# A nanobody against a GFA family protein from Actinomycetota

An arginine stands out among the largely hydrophobic strand residues of the binding site on this target, a GFA family protein from Actinomycetota. All structures and binding effects described here were computed, and none was measured in a laboratory.

Target sequence: MSEPFLSVAQCHCTNCKKISGGTGTVNGRVPREAIRVLAGDQLLRTFQPTEGTAKTFCSGCGSNLFGGGWPASKQASVRLSAIDSPVEDKPESHIFVRSAAPWETLPDDGIPRYEVRPSS

Starting nanobody, the binder: QVQLVESGGGLVQPGGSLRLSCAASGFTFSYADMGWFRQDPGKEREFVAALSSRDGRTAYADSVKGRFTISRDNAKNTLYLQMNNPKPEDTAVYYCARLFFLGLPFGAVLPVYWGQGTQVTVSS

Backbone model:
Amino acid sequence: MSEPFLSVAQCHCTNCKKISGGTGTVNGRVPREAIRVLAGDQLLRTFQPTEGTAKTFCSGCGSNLFGGGWPASKQASVRLSAIDSPVEDKPESHIFVRSAAPWETLPDDGIPRYEVRPSS
Amino acid sequence: QVQLVESGGGLVQPGGSLRLSCAASGFTFSYADMGWFRQDPGKEREFVAALSSRDGRTAYADSVKGRFTISRDNAKNTLYLQMNNPKPEDTAVYYCARLFFLGLPFGAVLPVYWGQGTQVTVSS
Repeated sequence: MSEPFLSVAQCHCTNCKKISGGTGTVNGRVPREAIRVLAGDQLLRTFQPTEGTAKTFCSGCGSNLFGGGWPASKQASVRLSAIDSPVEDKPESHIFVRSAAPWETLPDDGIPRYEVRPSS
Repeated sequence: QVQLVESGGGLVQPGGSLRLSCAASGFTFSYADMGWFRQDPGKEREFVAALSSRDGRTAYADSVKGRFTISRDNAKNTLYLQMNNPKPEDTAVYYCARLFFLGLPFGAVLPVYWGQGTQVTVSS
């Protein structure tokens, strides 16, 4: 596989704003099995919002790590901010922009913006 | 285009030593976290070792701790696996991988590019 992520999007939904403490999350989609937990699985905590997919974070450092229903779902979202090394991948779209905060300015980056997500 | 080319595999006797090399190209090697995986026929690839580019932190599978050492030479764009005191159970195809380390102190990896593999056989 020549690309690390199946897709990359910045999500502006209410849940992503709350868990990031900012404008949302930037997520790379991967197959579930690509994520290999080597140590520290006892530090993983999962939050299941009333609406939306499960979110996984580290209780030892507070980092928001995974979304998209990992580990139960076939695909998962990896938060790009959780990656230690420089990541050159960029969002291909902004999703859930109808929920963008009044205090943020959406970047003038030329990529598609979706009120919810791309049709289909 | 990312390329990872493993070499140095072969036949080794138990208790001996072998050093695997992985020549990397097509990306900025010094920024990349790297690792080694291995695979027996019919099984999934098994984590062996990982090395962070940022701080030199390493992680090892319990089965190889104290026997194998991962290292890199950024000037040569090369990753190494030193295999000391190999056992017949270490017989496998060994794969070099570029990966992402996720979270300190959290030890998760996301392998994103793979080499073609090199066979290591430990005679019994």

Numbering runs sequentially along each chain, with no antibody scheme. Binder positions 99 to 113 lie in the CDR3 loop, and the residues they are described as touching belong to the target.

At the start, CDR3 made backbone hydrogen bonds to that arginine, Arg36, and to the target's Leu38, Ala39, Ala82 and Asp84. Each trial was compared with the parent sequence, the best design up to that point.

## Trial 1: F100Y, L104M and A108V

Phe100 rested against Phe5, Ile83 and Val87. Leu104 grazed Cys61 and Asp84, and Ala108 grazed Arg36, Val37 and Leu38. Together the replacements were predicted to help binding, and all were carried forward.

Tyr100 kept the same partners, Met104 reached Cys58 and Val108 met Leu44, although Pro105 and Phe106 gave up contacts. Better hydrophobic filling may explain the gain, but no single replacement could be credited.

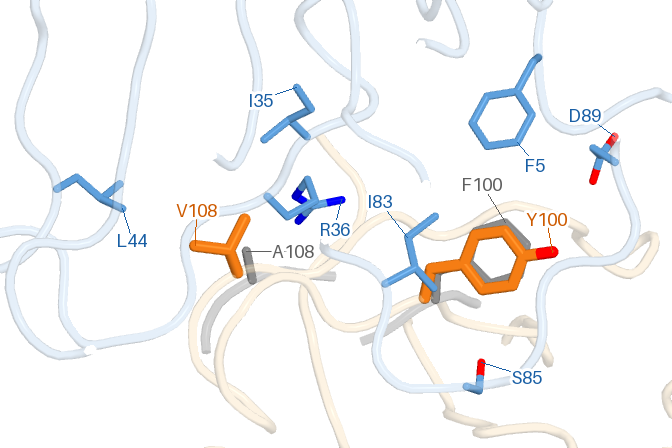
F100Y and A108V near the target's Phe5, Leu44 and Ile83, with old side chains gray, new ones orange and target residues blue. Dashes in these pictures mark polar contacts in a single prediction; only those that persist from model to model count as bonds in the text.

## Trial 2: L99H and L102I

Leu99 brushed Ser85, and Leu102 lay against Phe66. Carrying both replacements, the binder was expected to attach less firmly.

His99 found no steady partner, while Ile102 touched Leu65, Phe66, Val78 and Ala82. Val108 left Leu44, suggesting that wider contact at one position came with a disturbance further along the loop.

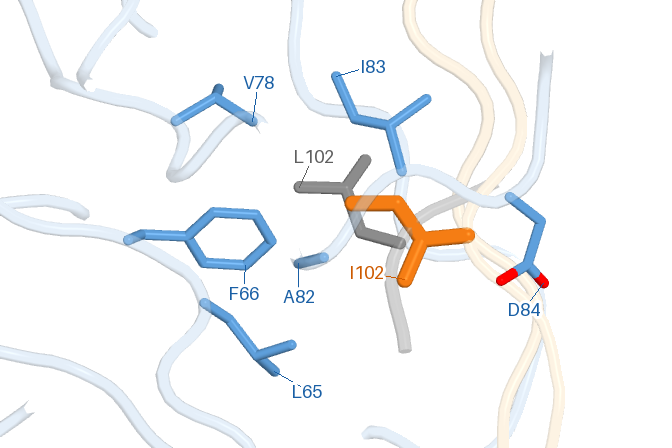
L102I beside the target's Leu65, Phe66, Val78 and Ala82.

## Trial 3: Y100G, V108A and P111K

Tyr100 covered Phe5, Ile83 and Val87, Val108 touched Leu44, and Pro111 leaned on Arg36. Bearing these replacements, the binder was predicted to bind far less strongly.

No reliable binding geometry emerged. Stripping hydrophobic side chains and placing lysine near an arginine could each have contributed.

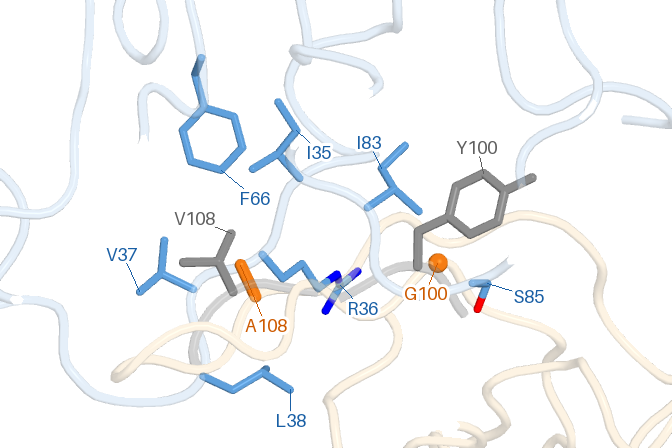
Y100G and V108A near the target's Arg36, Phe66 and Ile83.

## Trial 4: V112P

Val112 sat against Pro4. In predicted binding, V112P was a step backward from the parent sequence.

Pro112 still touched Pro4, but the binder shifted, and Gly107 lost its backbone hydrogen bonds to Leu38 and Ala39. Phe106 bonded to Ala39 instead. Proline's constrained backbone probably pulled the loop out of register.

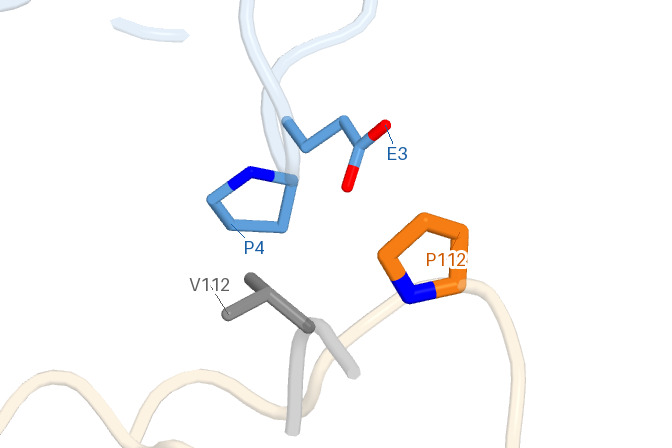
V112P beside the target's Glu3 and Pro4, with the old binder laid onto the new pose.

## Trial 5: F101W and Y113E

Phe101 made a backbone hydrogen bond with Asp84, and Tyr113 rested on Pro4. The computed outcome was a loss of binding.

Trp101 kept the bond, but Glu113 only skimmed Glu3, and Val108 traded Leu44 for Val37. Exchanging a ring for an acid near another acid may have outweighed new hydrogen bonds elsewhere.

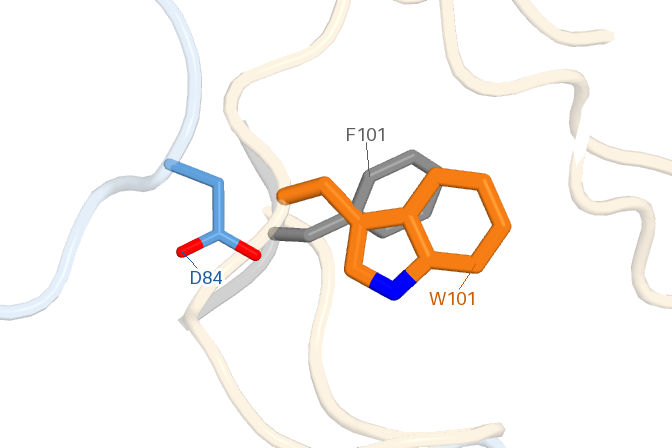
F101W beside the target's Asp84.

## Trial 6: L99R and G103P

Leu99 lay at the edge of Ser85, and Gly103 hydrogen-bonded to the backbone of Ala82. Against the parent sequence, the pair was predicted to bind far worse.

The complex could not be modelled with confidence. Proline lacks an amide hydrogen and restricts the backbone, which may have broken the Ala82 bond, but Arg99 could also have been responsible.

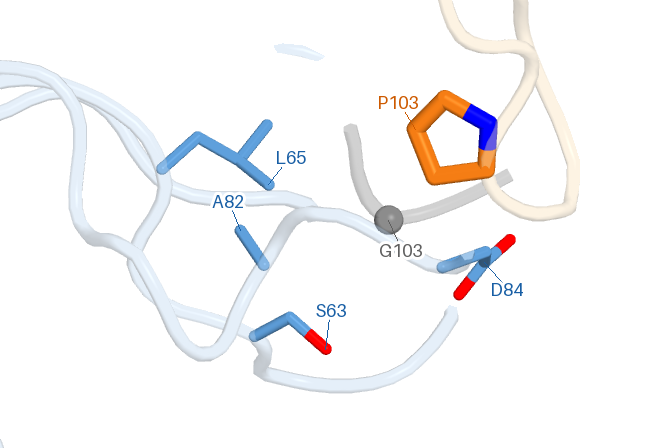
G103P near the target's Leu65, Ala82 and Asp84.

## Trial 7: L110A

Leu110 nestled among Phe5, Val30 and Ala34. The L110A replacement was predicted to hurt binding.

Ala110 retained only a faint contact with Ala34, and Tyr100 lost Val87. Alanine was probably too short to fill this hydrophobic patch.

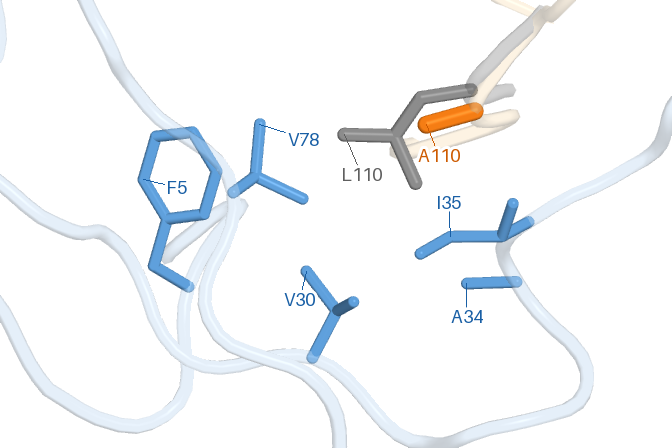
L110A among the target's Phe5, Val30, Ala34 and Val78.

## Trial 8: Y100D

Tyr100 spanned Phe5, Ile83 and Val87. With Y100D, the binder was expected to attach far less firmly.

Of those partners, Asp100 kept only Ile83. A short, charged side chain likely covered the nonpolar surface poorly and was costly to remove from water.

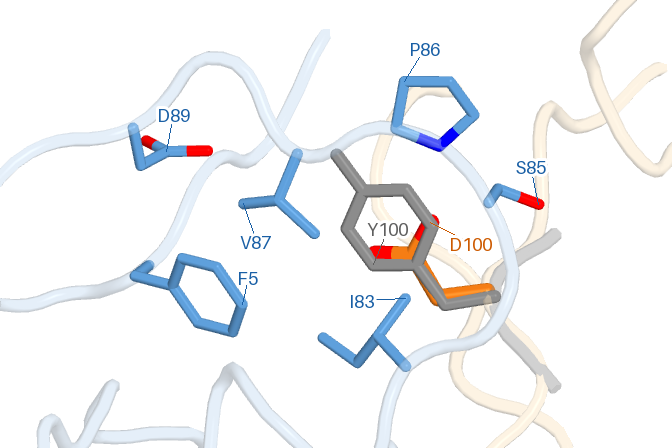
Y100D near the target's Phe5, Ile83 and Val87.

## Trial 9: L99E

Leu99 made only glancing contact with Ser85. Bearing L99E, the binder bound less strongly in the prediction.

Glu99 had no stable target contact, and Val108 left Leu44, as it had in the trial with His99. Leucine may therefore support the loop's shape rather than grip the target.

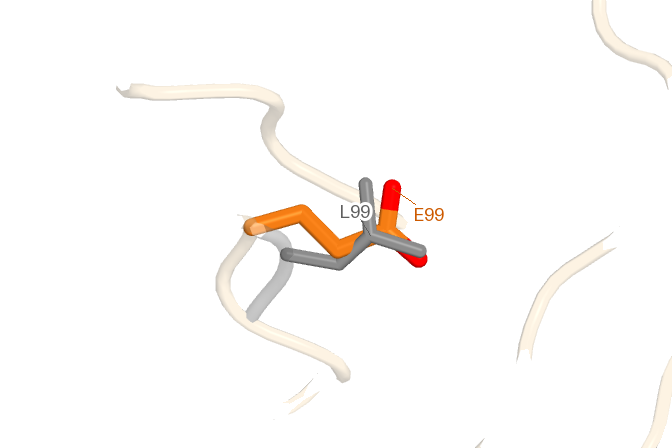
L99E, with no target residue close enough to be drawn.

## Trial 10: Y100L, F106W and V112I

Tyr100 contacted Phe5, Ile83 and Val87, Phe106 now only brushed Leu38 and Ala39, and Val112 touched Pro4. For predicted binding, this set was a large step backward.

Trp106 and Ile112 added no partners. Both Leu100 and Leu110 lost Phe5, and Tyr113 lost Pro4, so a loosened hold on the target's N-terminal loop was a plausible cause.

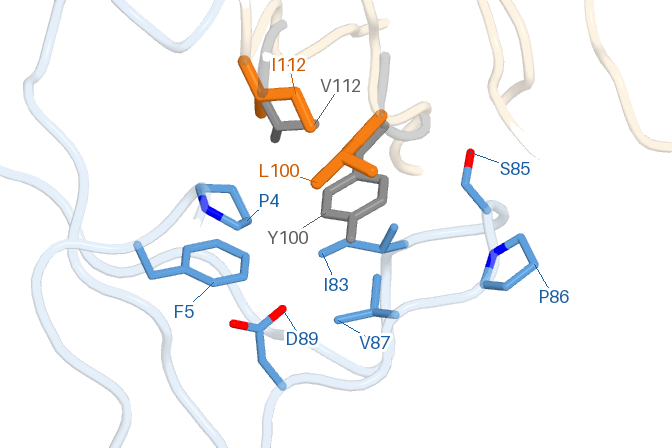
Y100L and V112I near the target's Pro4, Phe5, Ile83 and Val87.

## Trial 11: F106I and V109E

Phe106 grazed Leu38 and Ala39, while Val109 bonded to the Arg36 backbone and leaned on Leu38. The modelled outcome was a large loss of binding.

Ile106 reached Gly40, Leu43, Leu44 and Cys58, as Val108 lost Leu44. Glu109 kept the backbone bond and lay against Arg36 and Leu38 without forming a salt bridge. The contacts did not explain so large a loss.

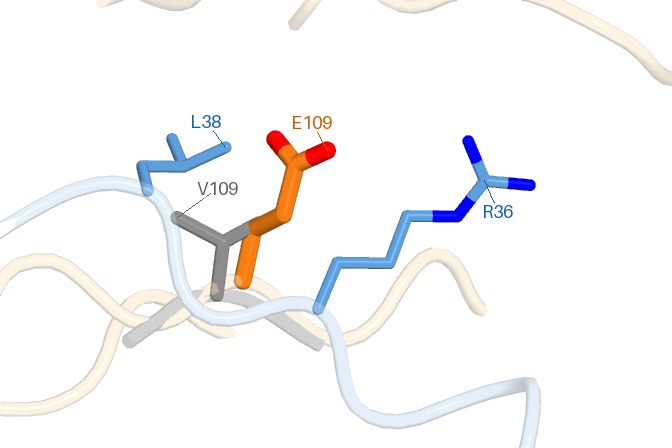
V109E beside the target's Arg36 and Leu38.

## Trial 12: F106G and P111I

Phe106 lightly touched Leu38 and Ala39, and Pro111 rested on Arg36. This pair was predicted to bind better than the parent sequence, and both replacements were carried forward.

Gly106 stayed peripheral. Ile111 kept Arg36 and added a backbone hydrogen bond with Ala34, plausibly because it has the amide hydrogen that proline lacks. Glycine may also have eased the loop's turn; the two effects were not separated.

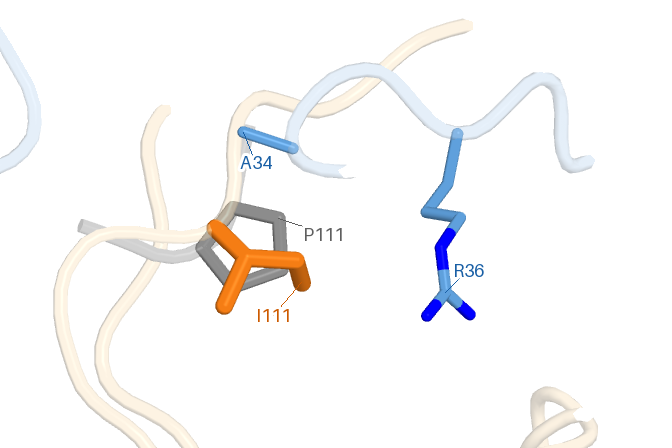
P111I beside the target's Ala34 and Arg36.

## Trial 13: Y100L, V109W and V112F

Tyr100 now touched Ile83 and Val87, Val109 lay on Arg36 and Leu38, and Val112 met Pro4. The combination was predicted to hurt binding greatly.

Leu100 traded Val87 for Phe5, Trp109 kept only its backbone bond and Leu38, and Phe112 stayed on Pro4. Leu110 lost Pro4, Phe5 and Val30, perhaps displaced by the bulkier residues around it.

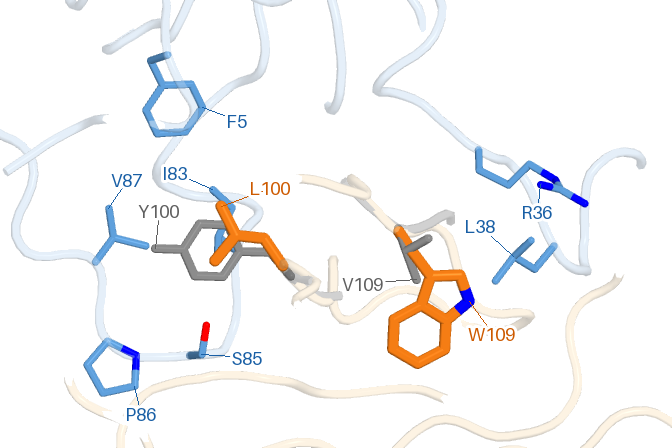
Y100L and V109W near the target's Phe5, Arg36, Leu38 and Ile83.

## Trial 14: Y100L and I111L

Tyr100 rested on Ile83 and Val87, while Ile111 bonded to Ala34 and touched Arg36. Carrying two leucines here, the binder was expected to attach less firmly.

Both preserved those contacts, but Leu110 lost Pro4 and Val30. Leu100 had now appeared in three weaker predictions, hinting at a preference for a ring, though it was never tested alone.

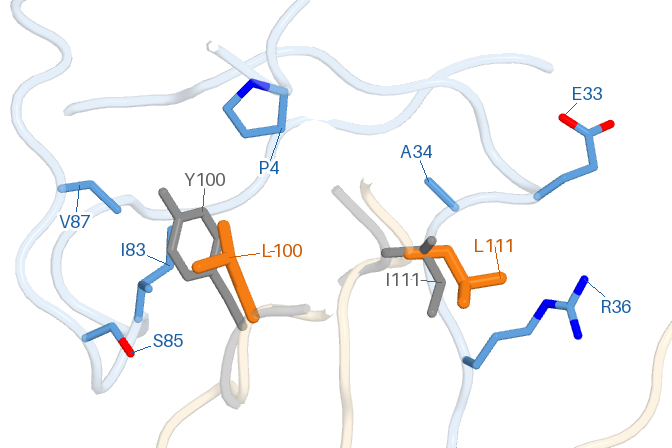
Y100L and I111L near the target's Ala34, Arg36, Ile83 and Val87.

## Trial 15: Y113F

Tyr113 by now lay against Glu3. Bearing Y113F, the binder was predicted to bind more strongly, and the replacement was carried forward.

Phe113 touched Ser2 instead. The hydroxyl was apparently dispensable, but this small change in contacts did not explain the gain.

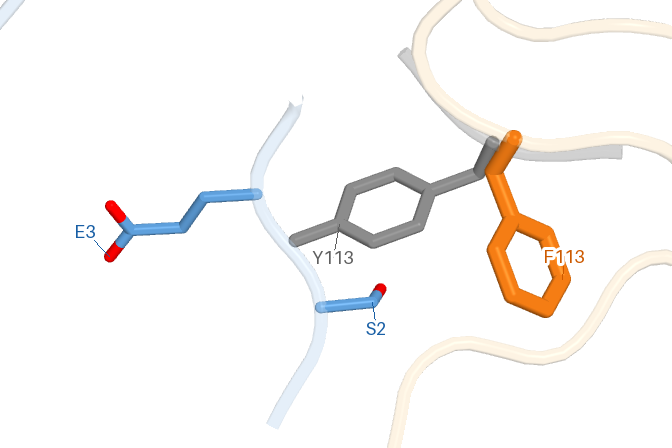
Y113F beside the target's Ser2 and Glu3.

## Trial 16: M104L

Met104 sat among Leu43, Leu44 and Cys58. In predicted binding, M104L was neither a clear gain nor a clear loss, and the parent sequence was retained.

Leu104 kept Cys58 and turned toward Gly60 and Cys61. This region seemed to accommodate either hydrophobic side chain.

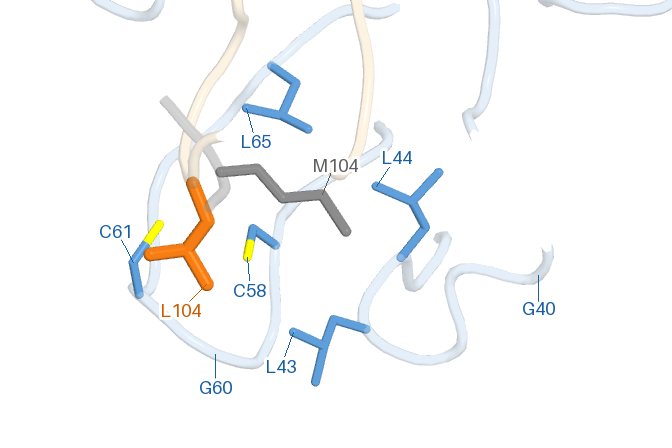
M104L near the target's Leu43, Leu44, Cys58 and Cys61.

## Trial 17: G103E and M104L

Gly103 bonded to the Ala82 backbone, and Met104 touched Leu43, Leu44 and Cys58. The predicted outcome was a loss of binding.

Glu103 lost the bond and moved against Cys58 and Leu65, leaving Leu104 without steady contact. Since M104L alone had been about neutral, glutamate was the likelier cause, probably by distorting a turn suited to glycine.

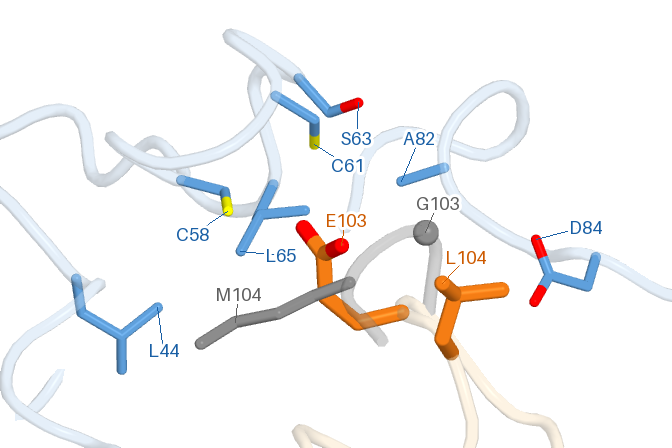
G103E and M104L near the target's Cys58, Leu65 and Ala82.

## The final design and what the target wants

The best design came from trial 15 and carried F100Y, L104M, F106G, A108V, P111I and Y113F. Its interface was modelled with confidence, and it was predicted to bind far better than the start.

Final nanobody: QVQLVESGGGLVQPGGSLRLSCAASGFTFSYADMGWFRQDPGKEREFVAALSSRDGRTAYADSVKGRFTISRDNAKNTLYLQMNNPKPEDTAVYYCARLYFLGMPGGVVLIVFWGQGTQVTVSS

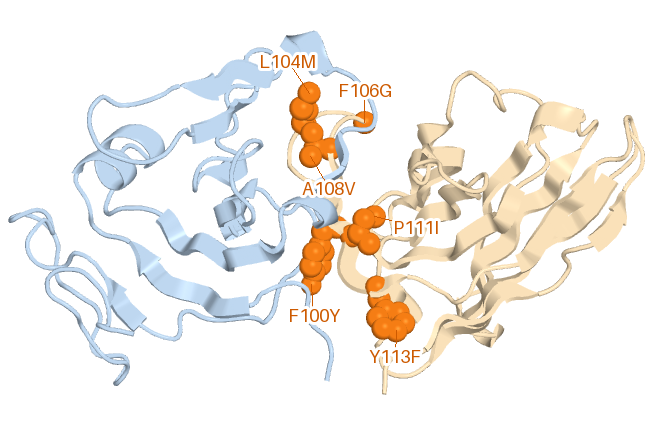
The final complex, with the target pale blue, the binder pale orange and side chains that differ from the start as orange spheres.

The predictions favored a hydrophobic CDR3 held by backbone hydrogen bonds: binder positions 101 and 103 to the target's Asp84 and Ala82, and 107, 109 and 111 to the stretch from Ala34 to Ala39. The best-supported side chains were an aromatic ring at 100 over Ile83 and Val87, leucine at 110 against Phe5 and Val30, and phenylalanine at 113. Leucine at 99 and glycine at 103 appeared to maintain the loop, while 104 accepted methionine or leucine. Glycine at 106, valine at 108 and isoleucine at 111 were favored only in combinations.

The predictions argued against acids at 99, 100 and 103, alanine at 110 and proline at 112. Less certainly, they disfavored proline at 103 and charge or bulk at 109. New contacts often failed to improve predicted binding when established ones were lost.